Fitting a minibinder to a stress responsive A/B barrel domain

How do you cover a greasy patch of protein when polar groups sit among the hydrocarbon? That is the problem posed by this site on the stress responsive A/B barrel domain from Lewinellaceae. Its helices and a neighbouring strand offer leucines, valines and alanines, but also a glutamine, a histidine and an aspartate, which need partners if they give up their water.

Here is the target: MSNAPTPGMIHTVYFWLKPSLSEEERADFVRGAEQLGTVPEVLHFYGGAPAATESRDVTDHSFDYSIHLFFENEAAQLAYQLHPIHLKFVDEQAAKFAVVKVFDSKA

And here is the starting binder, 63 residues long: QILTGKERGERMNVLRFLMDQLSIYIRVLIEAIENPENYTEEDFEIVINAIKVTIRIIKKMAQ

Every structure and outcome we will discuss is computed from a prediction of the complex, and none is measured.

At the start, the binder's first helix lays E10, N13, V14 and F17 along target residues F97 to V100, while its Q21, Y25 and V28 meet the target's L78, Q81 and L82. The second helix brings I46, V47, A50, V53, R56 and I57 against the target's L82, L87, V90 and D91. Each variant makes one edit to the best design so far, which I will call the incumbent.

1. The predicted affinity of the A50I variant, set against the incumbent, comes out even. On the binder's second helix, A50 rests against the target's L87, whereas isoleucine leans on the target's L82. Trading one hydrophobic neighbour for another apparently brings no net gain, and the alanine stays.

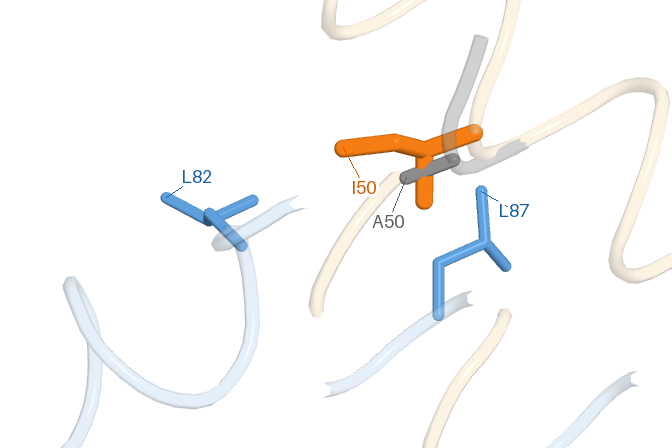
A50I beside target L82 and L87, with the old side chain in gray, the new one in orange and target residues in blue. These views use one predicted model apiece and draw its polar contacts as dashes; a bond that most other predictions lack is treated as absent in the text.

2. In the V53F variant, the binder's hold on the target is predicted to be far weaker. Valine, on the second helix, fits against both L87 and D91 of the target, and phenylalanine keeps only L87. The binder's K60 gains a salt bridge to target D91, but that does not rescue it. The ring is probably too bulky for this space, so we keep valine.

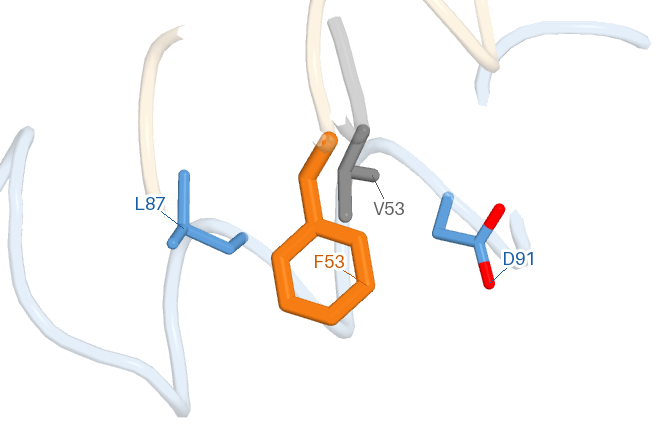
V53F with target residues L87 and D91.

3. For the Q21I variant, computed affinity relative to the incumbent stays level. The first helix gives up a hydrogen bond to the target's Q81, and isoleucine only grazes the target's H86 and V90. Meanwhile, binder F17 picks up target V102. Losses and gains may cancel, and the edit is not carried forward.

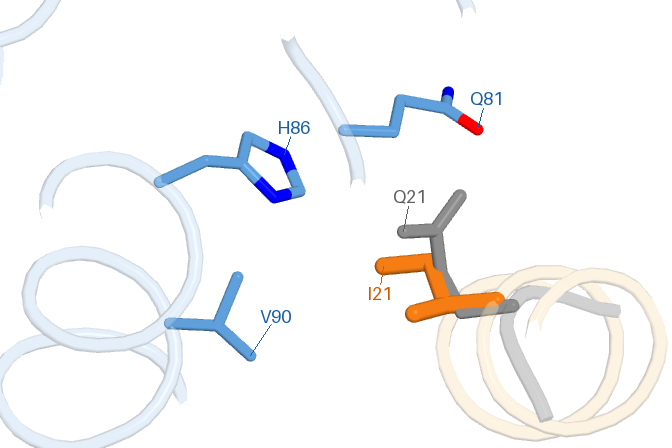
Q21I among target residues Q81, H86 and V90.

4. The M12D variant comes out even with the incumbent in modelled affinity. Swapping a greasy side chain for a charged one is drastic chemistry, but neither has a lasting contact with the target from this spot on the first helix. Binder E10 slips away from target V99 at no evident cost. Methionine remains.

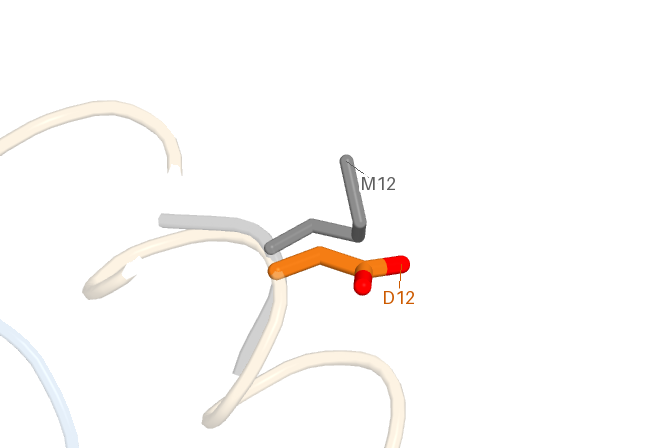
M12D, with no target residue near enough to be drawn.

5. With Y25T, the binder's predicted hold is essentially unchanged. This first-helix tyrosine lies against the target's Q81 and L82 and hydrogen bonds to the Q81 backbone. Threonine retains only L82. However, binder Q21 now bonds to that backbone, and binder K60 pairs with target D91, which may compensate for the missing ring. The incumbent keeps its tyrosine.

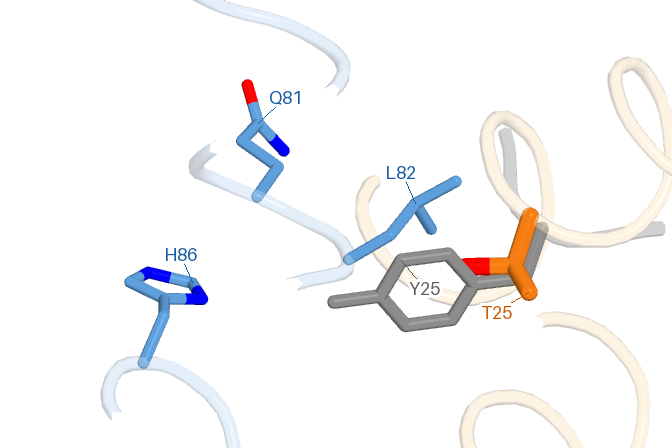
Y25T alongside target Q81, L82 and H86.

6. For the R56G variant, expected affinity for the target stays level. Arginine reaches from the second helix to form a salt bridge with the target's D91, and glycine offers nothing in its place. Perhaps the bridge is worth little because water competes for both charges, as it often does at a protein surface. We continue with arginine.

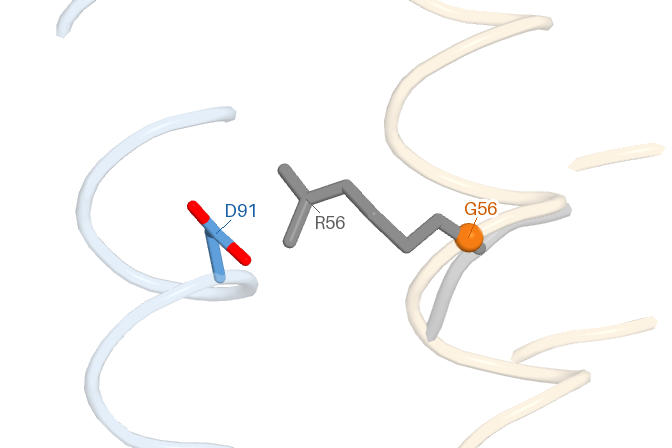
R56G and the target's D91.

7. Set against the incumbent, the computed affinity of the N49I variant comes out about even. Asparagine on the second helix just brushes the target's L87, and isoleucine does the same. Extra hydrocarbon presumably helps only where it can be buried, and this position seems too peripheral. The starting design is still our incumbent.

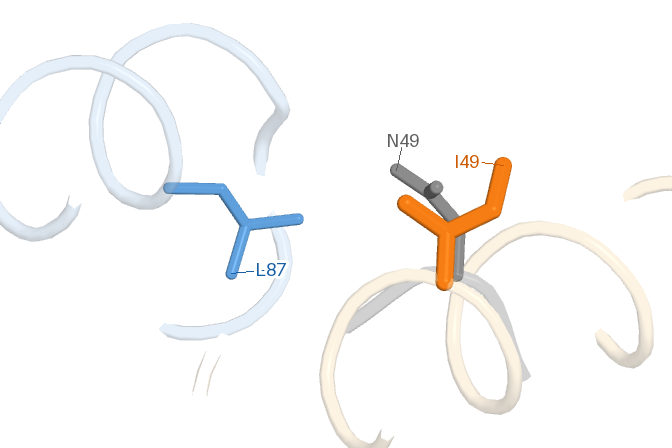
N49I near target residue L87.

8. In the I57Y variant, the modelled hold on the target is far weaker. Isoleucine, late in the second helix, sits against the target's V90 and D91. Tyrosine leaves both, meeting the target's A95 and hydrogen bonding to the target's K18. That change of neighbours suggests the ring cannot fit where isoleucine sits, and the edit is dropped.

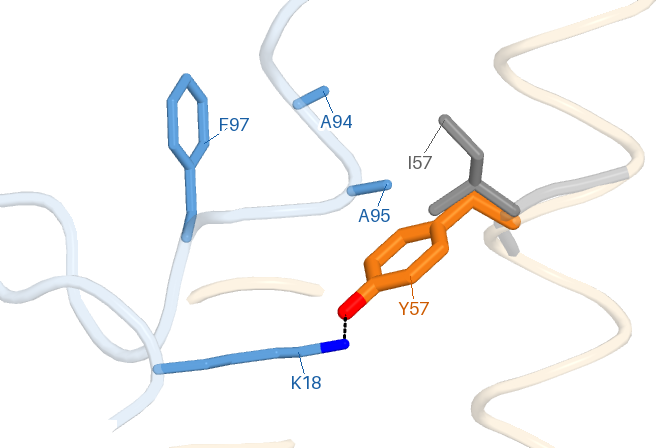
I57Y with target K18, A94, A95 and F97, the old binder laid onto the new pose.

9. For the I57K variant, predicted affinity falls sharply. Lysine stays against the target's D91 and hydrogen bonds to its backbone, but forms no salt bridge with it. Contact with target V90 goes, as does the bridge from binder R56 to D91. A long, charged side chain seems to crowd this partly hydrophobic spot, so the incumbent stands.

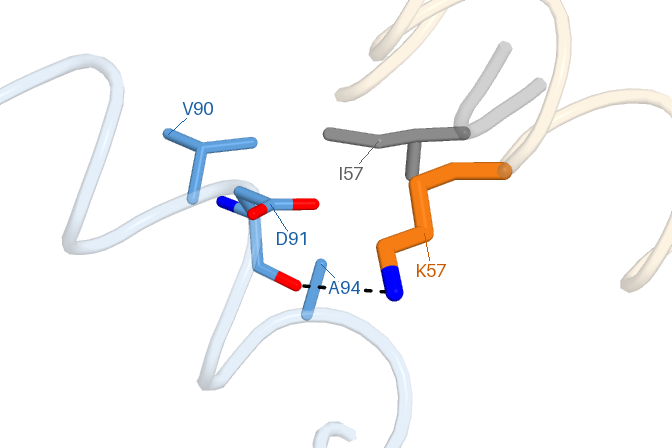
I57K beside the target's V90, D91 and A94.

10. The modelled affinity of the I57A variant comes out ahead of the incumbent's. Alanine surrenders isoleucine's close contact with target V90 and D91, and only skims V90 and A94. Yet binder K60 now engages target D91 through both a salt bridge and a backbone hydrogen bond, and binder F17 reaches target V102. Taken with tyrosine and lysine, this suggests that a small residue lets the whole binder settle better. I57A joins the incumbent.

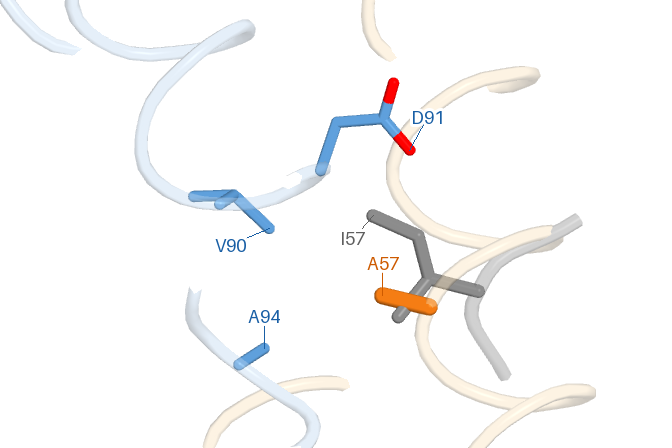
I57A beside the target's V90, D91 and A94.

11. In the I24H variant, the binder's hold is predicted to be weaker. Isoleucine on the first helix lies at the fringe of the target's L78 and Q81, while histidine makes firmer contact with L78. The contacts alone do not explain the loss, although partly burying a polar ring against leucine could be costly. Isoleucine stays.

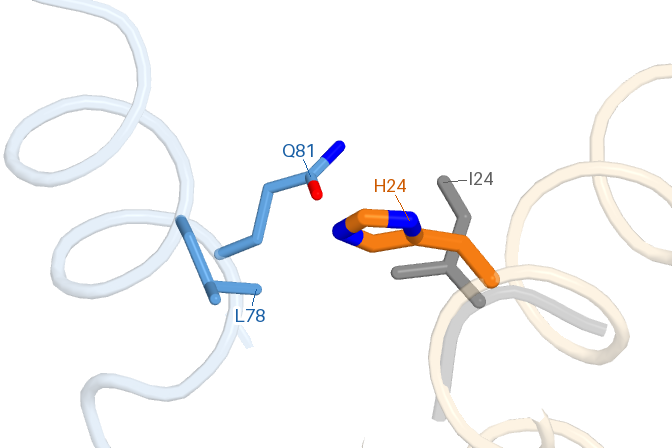
I24H with target residues L78 and Q81.

12. For the L18F variant, computed affinity stays level with the incumbent's. From the first helix, leucine makes only glancing contact with the target's V90 and A94. Phenylalanine nestles against both and reaches the target's F97 as well. Why that fuller contact earns nothing is unclear, and we go on with leucine.

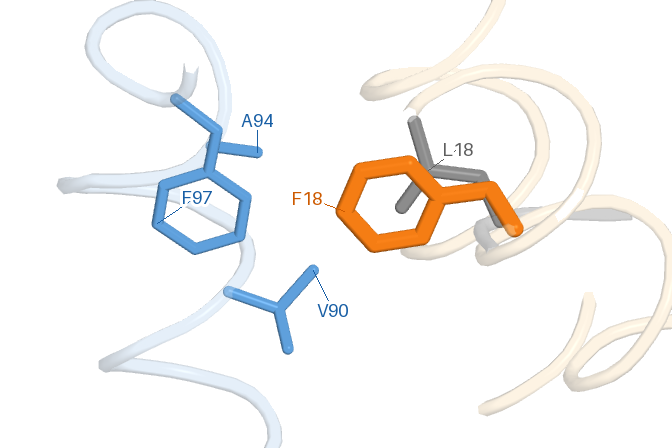
L18F among target residues V90, A94 and F97.

13. The K60L variant comes out behind the incumbent in predicted affinity. Near the end of the second helix, lysine supplies a salt bridge to the target's D91 and a hydrogen bond to its backbone. Leucine can make neither and finds no stable hydrophobic partner. Losing those polar links is the likely cost, so lysine is retained.

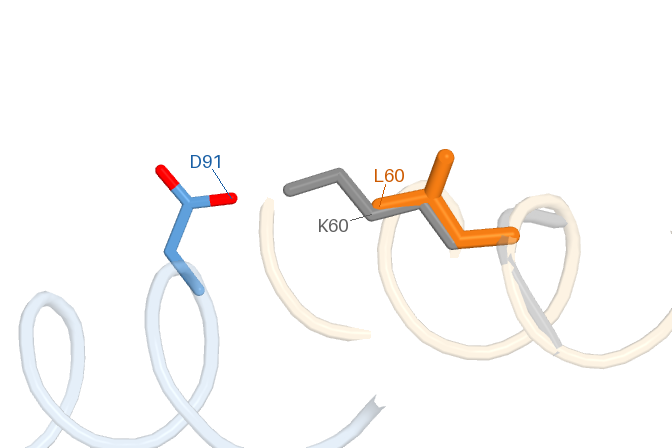
K60L and the target's D91.

14. With Q21D, the binder's modelled hold on the target is stronger. Glutamine and aspartate both hydrogen bond to the target's Q81, so a change of partner cannot be the reason. The shorter, charged side chain may make a better bond with less flexibility to lose. That would fit the earlier tie with isoleucine, if glutamine's bond is of modest value. The incumbent now carries Q21D along with I57A.

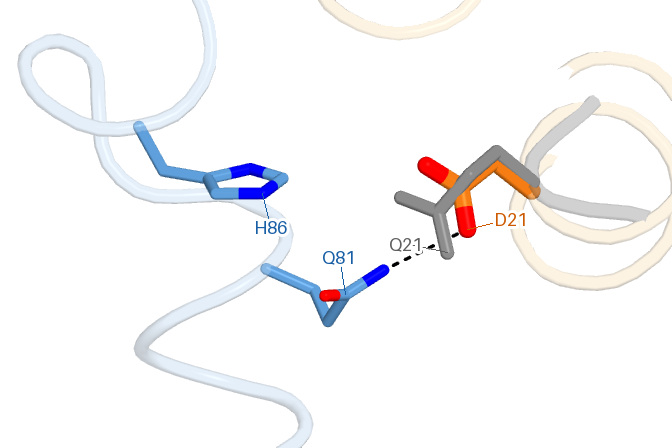
Q21D alongside target Q81 and H86.

15. For the F17L variant, expected affinity relative to the incumbent falls. The first helix's phenylalanine spreads across the target's F97, V100 and V102. Leucine keeps F97 and V100 but loses V102, and binder V14 parts from target A98. Hydrophobic character alone seems insufficient here, with the breadth of the ring needed to cover the strand. We keep phenylalanine.

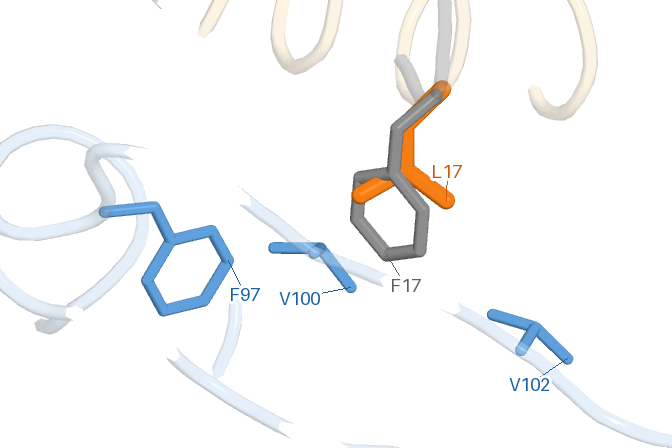
F17L with the target's F97, V100 and V102.

16. The A50I variant, made now on the present incumbent, comes out far behind in predicted affinity. Isoleucine adds target L82 to alanine's contact with L87, but binder I46 loses L82, and binder K60 loses both its links to target D91. Recall that this same edit is neutral in the starting design. Plausibly, a binder carrying I57A and Q21D sits in a way that leaves less room, so extra bulk wedges the second helix away. Alanine stays.

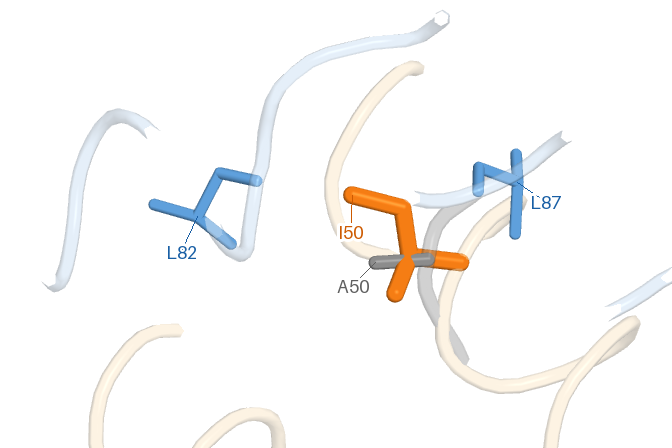
A50I near target residues L82 and L87.

17. In the M61V variant, the binder's computed hold on the target is stronger. Methionine, at the tip of the second helix, has no settled partner on the target. Valine rests against the target's A94, and binder L18 closes onto it too. Binder F17 lets go of target F97, and binder I46 of target L82, but the compact hydrophobic cluster around A94 appears to outweigh those losses. M61V is carried forward.

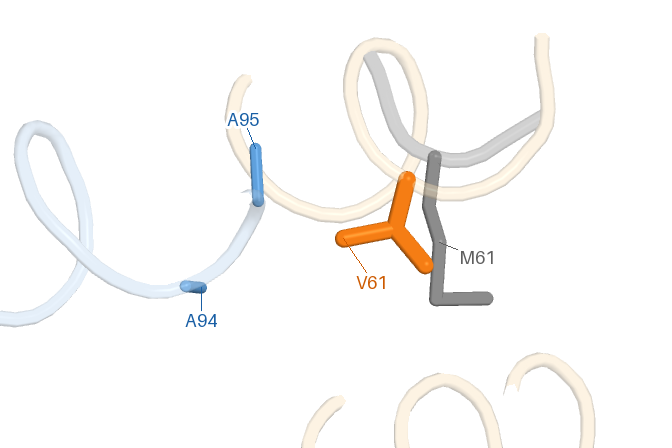
M61V beside target A94 and A95.

The best design overall therefore combines Q21D, I57A and M61V. It is predicted to bind far better than the start, and its interface is modelled with confidence.

Here is its sequence: QILTGKERGERMNVLRFLMDDLSIYIRVLIEAIENPENYTEEDFEIVINAIKVTIRAIKKVAQ

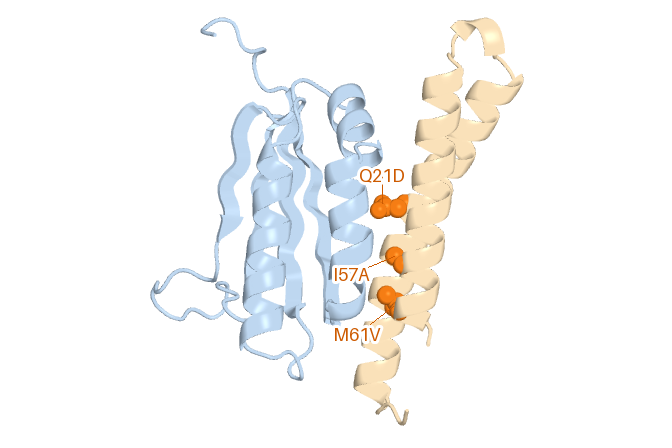
The whole final complex, with the target in pale blue, the binder in pale orange and the side chains that differ from the start as orange spheres.

So what does this target want from a binder? Along its strand, the predictions favor a broad aromatic side chain at binder position 17, covering target V100 and V102. Beside it, binder E10, N13 and V14 line target residues F97 to V100, although no variant tests them. At the target's Q81, the preferred partner is aspartate at binder position 21. Binder Y25 and V28 cover the nearby leucines, with threonine tolerated at 25 in the starting design, and position 24 does better with isoleucine than with histidine.

On the binder's second helix, the predictions favor small hydrophobic side chains: alanine at 50 and valine at 53 against target L87, alanine at 57, and valine at 61, which joins binder L18 on target A94. They also favor lysine at 60 to pair with target D91, whereas the salt bridge from binder R56 looks dispensable, at least in the starting design.

The things to avoid, by these predictions, are a large ring at 53, a bulky or long charged residue at 57, and extra bulk at 50 once A57 and D21 are in place. Shrinking F17 or making K60 hydrophobic is also expected to cost affinity. Keep the contact face of the second helix low, and judge each side chain by what it allows its neighbours to reach as well as by what it touches itself.